# Nanobody mutations against a polymerase beta nucleotidyltransferase domain

The target is a polymerase beta nucleotidyltransferase domain-containing protein, possibly just one domain of it.

Target sequence: MHLSEECKKKIVDFLREKFKPKFIYLFGSFAKGEGREDSDIDLAIYTDEVIGPYDLFLAANLLSFEVKRDVQIVHLKDTTTVFAAQIVGTREVLYCEDEQQMAYYNIRALKDYAKLNEERKMILDAIERDGKIYG

The site is a mostly hydrophobic helical face (Pro53, Tyr54, Phe57, Leu58, Asn61, Leu62, Phe65) beside the acidic Asp40 and Asp70.

Starting nanobody (VHH): EVQLVESGGGLVQPGGSLRLSCTASGMIPALNSMGWYRQAPGNQRELAATIFSNGRLLYADSVKGRFTISRDKNTVYLQMNSLKPEDTAVYYCHLKMLLPGGLVEKYWGQGTQVTVSS

Predicted structure:
Amino acid sequence: MHLSEECKKKIVDFLREKFKPKFIYLFGSFAKGEGREDSDIDLAIYTDEVIGPYDLFLAANLLSFEVKRDVQIVHLKDTTTVFAAQIVGTREVLYCEDEQQMAYYNIRALKDYAKLNEERKMILDAIERDGKIYG
Amino acid sequence: EVQLVESGGGLVQPGGSLRLSCTASGMIPALNSMGWYRQAPGNQRELAATIFSNGRLLYADSVKGRFTISRDKNTVYLQMNSLKPEDTAVYYCHLKMLLPGGLVEKYWGQGTQVTVSS
Repeated sequence: MHLSEECKKKIVDFLREKFKPKFIYLFGSFAKGEGREDSDIDLAIYTDEVIGPYDLFLAANLLSFEVKRDVQIVHLKDTTTVFAAQIVGTREVLYCEDEQQMAYYNIRALKDYAKLNEERKMILDAIERDGKIYG
Repeated sequence: EVQLVESGGGLVQPGGSLRLSCTASGMIPALNSMGWYRQAPGNQRELAATIFSNGRLLYADSVKGRFTISRDKNTVYLQMNSLKPEDTAVYYCHLKMLLPGGLVEKYWGQGTQVTVSS
């Protein structure tokens, strides 16, 4: 199942008031239309401001009460290269005030992931070529 | 590695009281929250009450004034007073842990049945 438009509006209004993000993504099962009765709502936000991890933790719990479902919120500047690429690749855009900044972020996240895979491949290929386990 | 062990629950008449408890075993970071979700048959699961490691409390409007969440170290208690038939549900203990690097891990209990019936 998908999130209702009413639920999406509640999420966007809450996050805009709390953090003033530049854009907001939905990802995970609800972004794929595969949500279940017990599925979490997975959200990602981007802002240039520094947000403490406790502030996101508290906000996710507060939003959970409002939408009556467990909520996780990720700050796109503070996540890992692999997770950022996963979010970008499966995203539904809920809110965006700066299309250019959003496009730049998405391109950067995918490029960083591609570079990471290239570096890992070269290391793994070198190990196989030498025929030894180092250490 | 973290396990949640729930106890309490059962059958009670309207207006009665029950006390749920949940103990988290294992290593629990300093920043965490514990609480309960509940799910009635045919309904979606809803957050009922949560307590943060710093003592902050949050309650759903539907239970405010009747339920009291409290905590002693890694054990959380839900005192449910003035119970109504609409409180009938499976109550799931829930733990969120804020890990280094901003990662959140979540754990669920197996659920305990609360039935309010005359």

Numbering is sequential along each chain, with no antibody scheme. All structures and their effects on binding are computed, not measured. Every mutation is made in the binder, on the running best.

## Trial 1: S33G/F52V

Binder Ser33 (CDR1) rests on target Phe57, and binder Phe52 (CDR2) on target Tyr54, Phe57, Leu58 and Asn61. The binder bearing S33G/F52V is predicted to perform like the running best, which stays. Both smaller residues only graze the helix, while the backbone of binder Gln44 gains a hydrogen bond to target Glu37. The large ring may be dispensable.

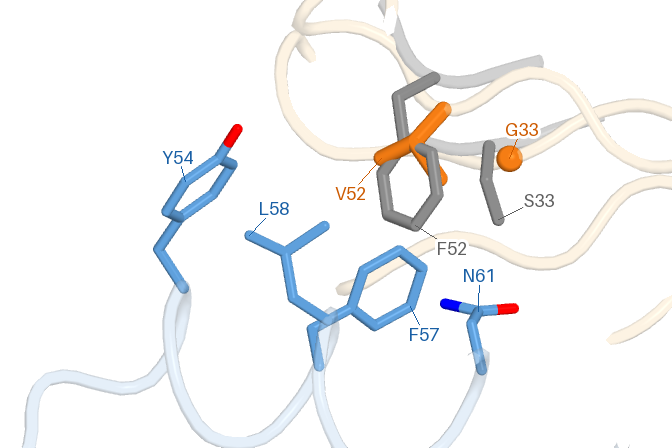
S33G/F52V beside target Tyr54, Phe57, Leu58 and Asn61, with old side chains gray, new ones orange and target residues blue. Only one of the repeated predictions is pictured each time, with dashes for its possible hydrogen bonds; only those that persist from model to model count as bonds in the text.

## Trial 2: F52L/L103M

Binder Phe52 covers the helical face, while Leu103 (CDR3) has no steady contact. Swapping in F52L/L103M is expected to strengthen binding, and this becomes the running best. Leu52 packs against target Leu58 and Asn61, and Met103 reaches target Phe83. Either a better aliphatic fit or the added hydrophobic contact could be responsible.

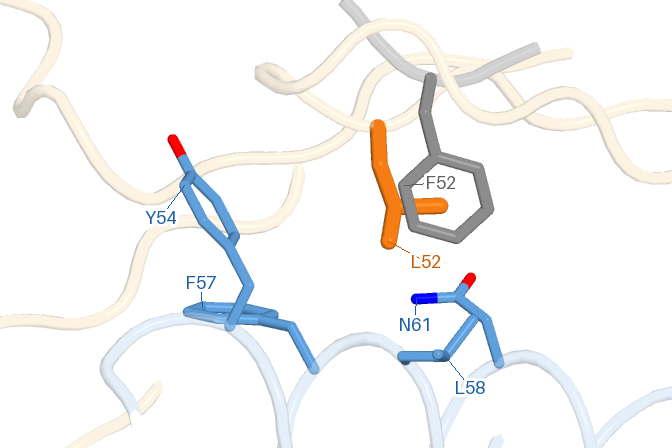
F52L with target Tyr54, Phe57, Leu58 and Asn61.

## Trial 3: S33N/L58F

Binder Ser33 now brushes target Asn61, and binder Leu58 (CDR2) lies against target Asn61, Leu62 and Phe65. For predicted binding, S33N/L58F is detrimental. Asn33 hydrogen-bonds to target Asn61, while Phe58 trades that residue for target Leu58. The extra bulk at either position may fit the helix less well.

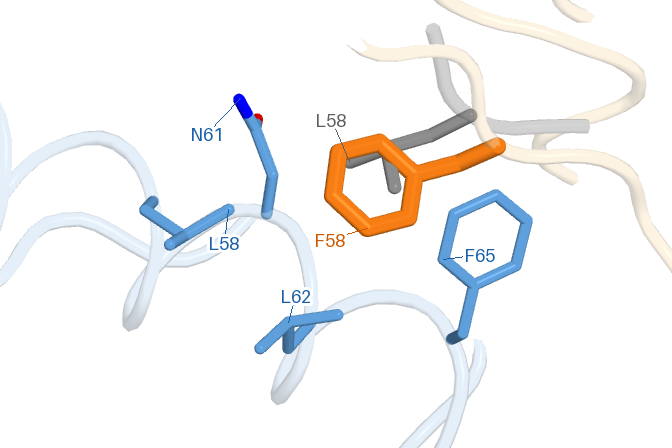
L58F with target Leu58, Asn61, Leu62 and Phe65.

## Trial 4: S33G/Y59Q

Binder Ser33 lightly touches target Asn61, as binder Tyr59 (CDR2) does target Phe65. The binder bearing S33G/Y59Q underperforms the running best in the model. Gly33 grazes target Phe57, Gln59 stays marginal, and binder Leu58 gains packing on target Leu58. These contacts do not explain the drop.

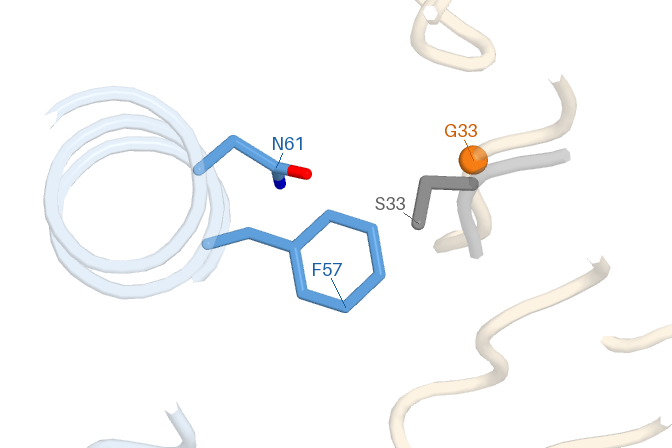
S33G with target Phe57 and Asn61.

## Trial 5: S53I/Y59F

Binder Ser53 (CDR2) has no steady contact, and Tyr59 skims target Phe65. Swapping in S53I/Y59F is predicted to weaken binding. Phe59 remains peripheral, and Ile53 packs against target Tyr54, Phe57 and Leu58. However, binder Tyr37 loses its hydrogen bond and packing with target Asp70, and binder Asn54 loses its packing on target Tyr54. The new patch may cost more than it provides.

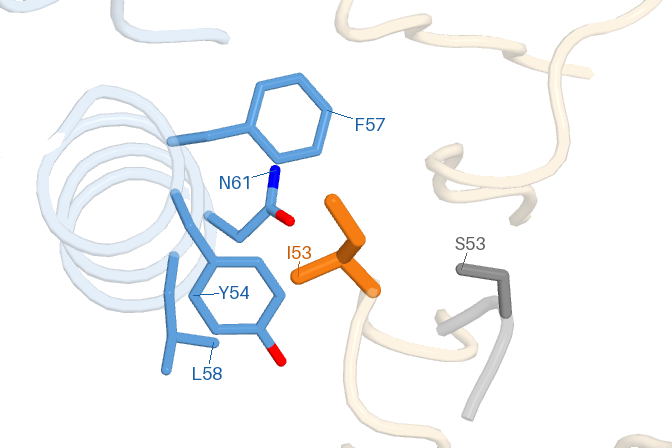
S53I with target Tyr54, Phe57, Leu58 and Asn61, the old binder laid onto the new pose.

## Trial 6: L31E/N54G

Binder Leu31 (CDR1) contacts target Pro53 and Tyr54, and binder Asn54 (CDR2) leans on the same tyrosine. For computed binding, L31E/N54G is beneficial, and it becomes the running best. Glu31 keeps the tyrosine contact, Gly54 has no steady partner, and binder Leu98 now reaches target Tyr54. Several contacts elsewhere disappear, so the gain is hard to explain, though glycine may give the tyrosine room.

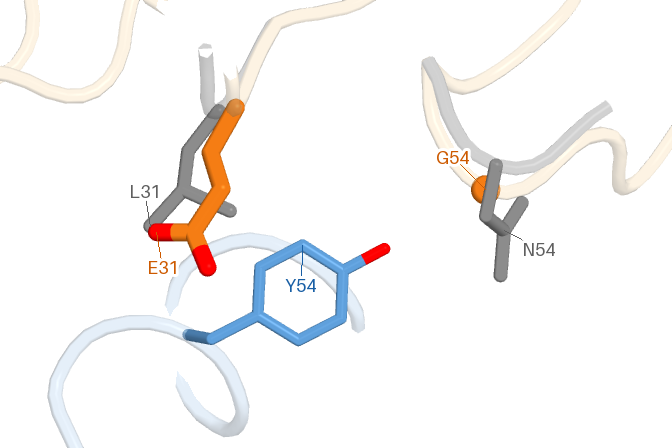
L31E/N54G with target Tyr54, the old binder laid onto the new pose.

## Trial 7: S33K/L52D

Binder Ser33 now packs on target Phe57 and hydrogen-bonds to target Asn61, while binder Leu52 grazes target Tyr54 and Leu58. The binder bearing S33K/L52D is predicted to underperform the running best. The pose shifts: Lys33 forms a salt bridge with target Asp70, Asp52 has no steady contact, and binder Leu47 and Leu58 let go of target Phe65 and Leu62, respectively. Charges probably suit this hydrophobic face poorly.

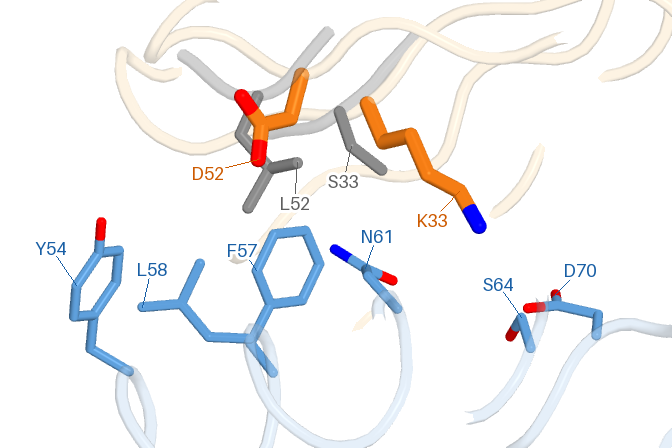
S33K/L52D with target Tyr54, Phe57, Leu58, Asn61 and Asp70.

## Trial 8: R56Q/K96E

Binder Arg56 (CDR2) brushes target Leu58 and Leu62. Binder Lys96 (CDR3) lies along target Phe57 and forms a salt bridge with target Asp70. Swapping in R56Q/K96E leaves a weaker binder in the model. Gln56 stays marginal, Glu96 puts a negative charge near Asp70, and binder Ser33 loses its hold on the helix. Repulsion replacing attraction is the likeliest cause, although the mutations are not separated.

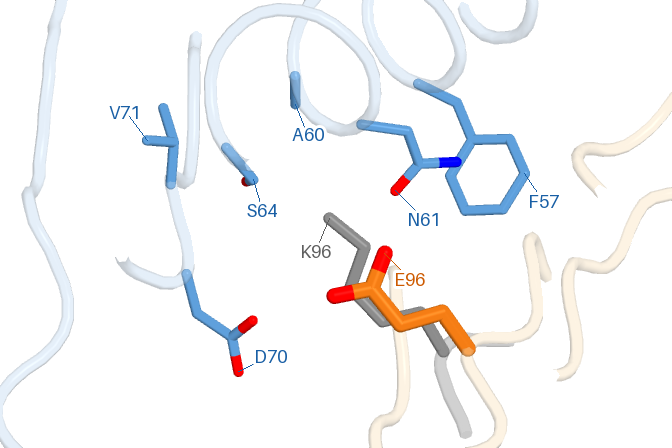
K96E with target Phe57, Asn61, Asp70 and Val71.

## Trial 9: Y59F/L98Q

Binder Tyr59 skims target Phe65, and binder Leu98 (CDR3) packs against target Tyr54 and Phe57. For predicted binding, Y59F/L98Q is neutral, and it is not kept. Phe59 stays peripheral, Gln98 retains only Phe57, and binder Val104 loses that ring. Closer packing of binder Leu52 on the helix may compensate.

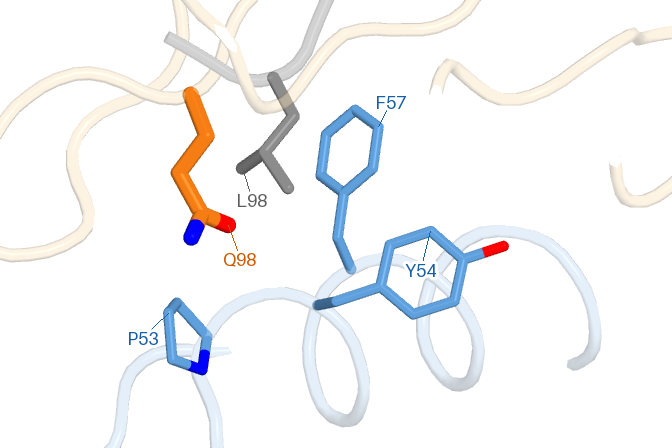
L98Q with target Pro53, Tyr54 and Phe57.

## Trial 10: Y59F/L98F

Again, binder Tyr59 starts at the edge of target Phe65, and binder Leu98 on target Tyr54 and Phe57. The binder bearing Y59F/L98F is predicted to fall far below the running best. Phe98 keeps only Phe57 and Val104 loses it, this time without gains at Leu52. Only position 98 differs from trial 9, which suggests that a rigid ring fits there much worse than a flexible chain.

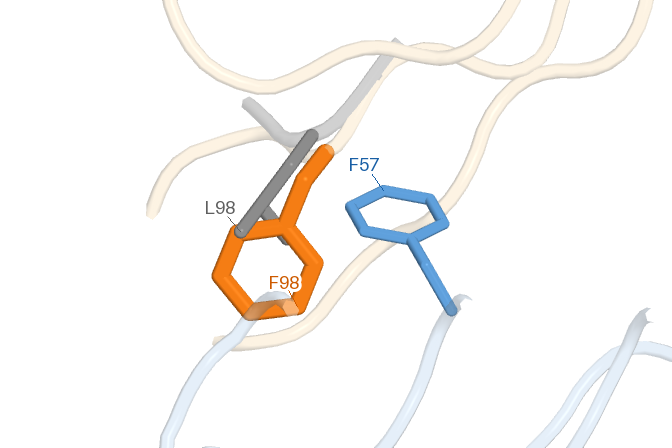
L98F with target Phe57, the old binder laid onto the new pose.

## Trial 11: Y59T/V104R

Binder Tyr59 brushes target Phe65, and binder Val104 (CDR3) sits against target Phe57. Swapping in Y59T/V104R is expected to weaken binding greatly. Thr59 stays marginal. Arg104 leaves Phe57 to hydrogen-bond with the backbone of target Ile73, and binder Ser33 also loses Phe57. A long, charged side chain may disrupt packing around that ring, though Thr59 could contribute.

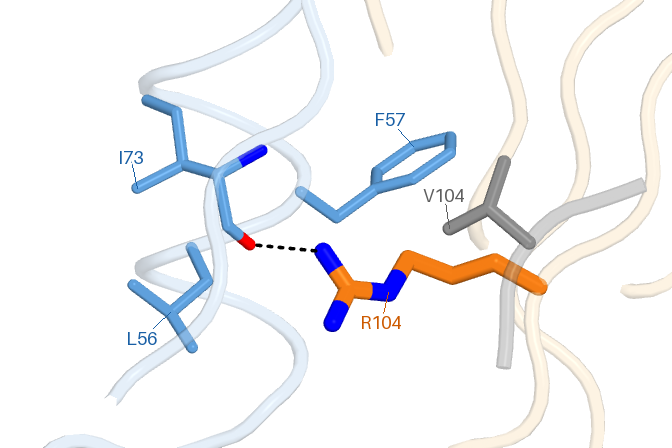
V104R with target Leu56, Phe57 and Ile73.

## Trial 12: N32D/Y59L

Binder Asn32 (CDR1) and Tyr59 make glancing contact with target Phe57 and Phe65, respectively. For modelled binding, N32D/Y59L is neutral, and the running best stays. Binder Tyr37 and Lys96 gain contacts with target Asp70, but both new residues remain at the fringe, which probably explains the tolerance.

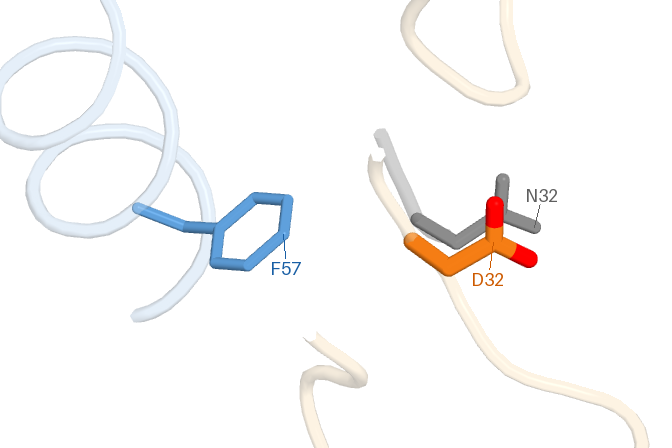
N32D with target Phe57.

## Trial 13: L52F/R56L

Binder Leu52 grazes target Tyr54 and Leu58, and binder Arg56 grazes target Leu58 and Leu62. The binder bearing L52F/R56L is computed to underperform the running best. The restored Phe52 packs on target Phe57, Leu58 and Asn61, while Leu56 hardly reaches the target. Added contact does not explain a loss, but the ring may be too bulky, or the arginine may be missed.

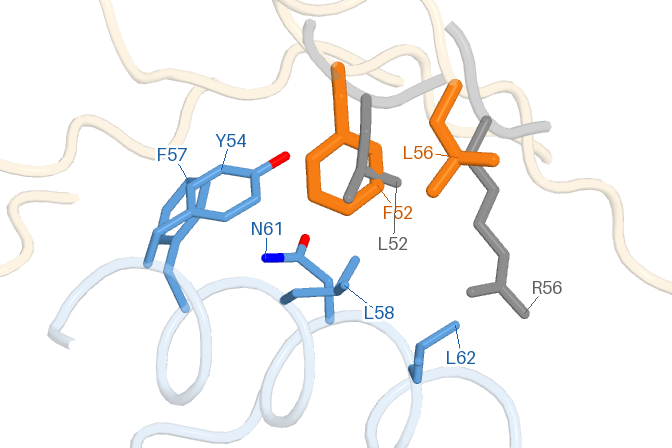
L52F/R56L with target Tyr54, Phe57, Leu58, Asn61 and Leu62.

## Trial 14: M103P/E105L

In the running best, neither Met103 nor Glu105 of CDR3 touches the target steadily. Swapping in M103P/E105L is predicted to leave an equally good binder, and it is not kept. Pro103 and Leu105 also stay clear of the target, so Met103 seems to contribute little at this stage.

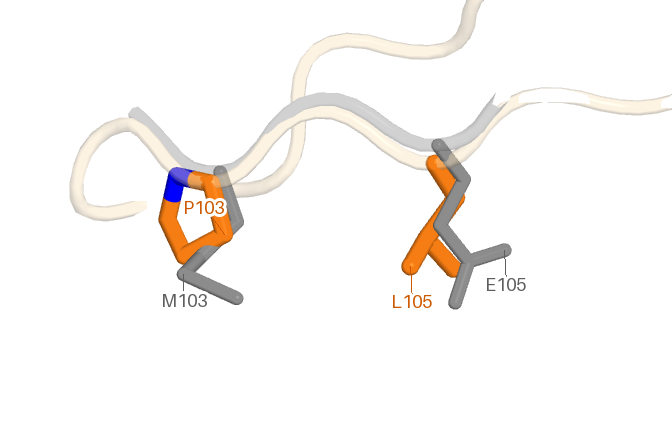
M103P/E105L, with no target residue close enough to draw.

## Trial 15: L52V/G101A

Binder Leu52 lightly touches target Tyr54 and Leu58, and Gly101 (CDR3) has no steady contact. For predicted binding, L52V/G101A is strongly beneficial, and it becomes the running best. Val52 packs against target Tyr54, Phe57, Leu58 and Asn61. The backbone of binder Gly54 hydrogen-bonds to target Tyr54, and binder Arg56 settles on target Leu58.

Compact valine may let CDR2 seat more closely, while Ala101, still out of contact, may stiffen CDR3. Valine appeared in a neutral pair in trial 1, alongside Gly33 and Asn54, so any benefit probably depends on its neighbours.

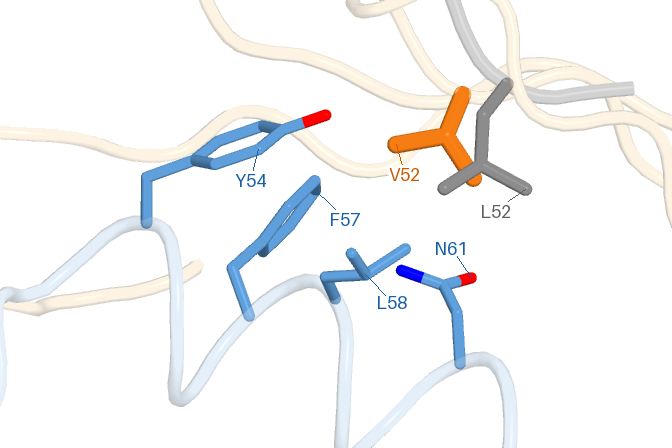
L52V with target Tyr54, Phe57, Leu58 and Asn61.

## The resulting design

The best design overall carries L31E/F52V/N54G/G101A/L103M. It is predicted to bind far better than the start, with a confidently modelled interface.

Final sequence: EVQLVESGGGLVQPGGSLRLSCTASGMIPAENSMGWYRQAPGNQRELAATIVSGGRLLYADSVKGRFTISRDKNTVYLQMNSLKPEDTAVYYCHLKMLLPAGMVEKYWGQGTQVTVSS

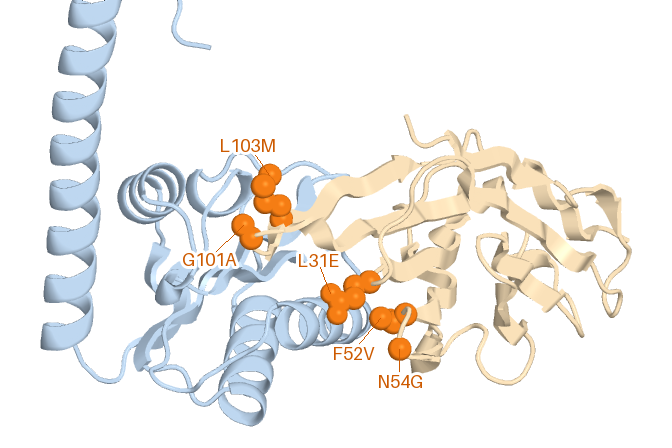
The final complex, with the target pale blue, the binder pale orange and side chains that differ from the start as orange spheres.

## What this target wants

The predictions favor compact side chains on the helical face. Binder Val52 sits at its centre, with Ser33 hydrogen-bonding to target Asn61 and the Gly54 backbone to target Tyr54. Binder Leu98 and Val104 cover target Phe57, while binder Leu47 and Leu58 cover target Phe65. At the acidic edge, they favor positive charge: binder Lys96 pairs with target Asp70, and binder Lys106 with target Asp40 and Asp70.

The clearest thing to avoid is phenylalanine at binder position 98. On evidence from paired mutations, the predictions also disfavor added bulk at binder positions 33, 53 and 58, charge at 33, 52 or 104, and an acid at 96. An extra hydrogen bond or salt bridge does not appear to make up for disturbed packing on the helix.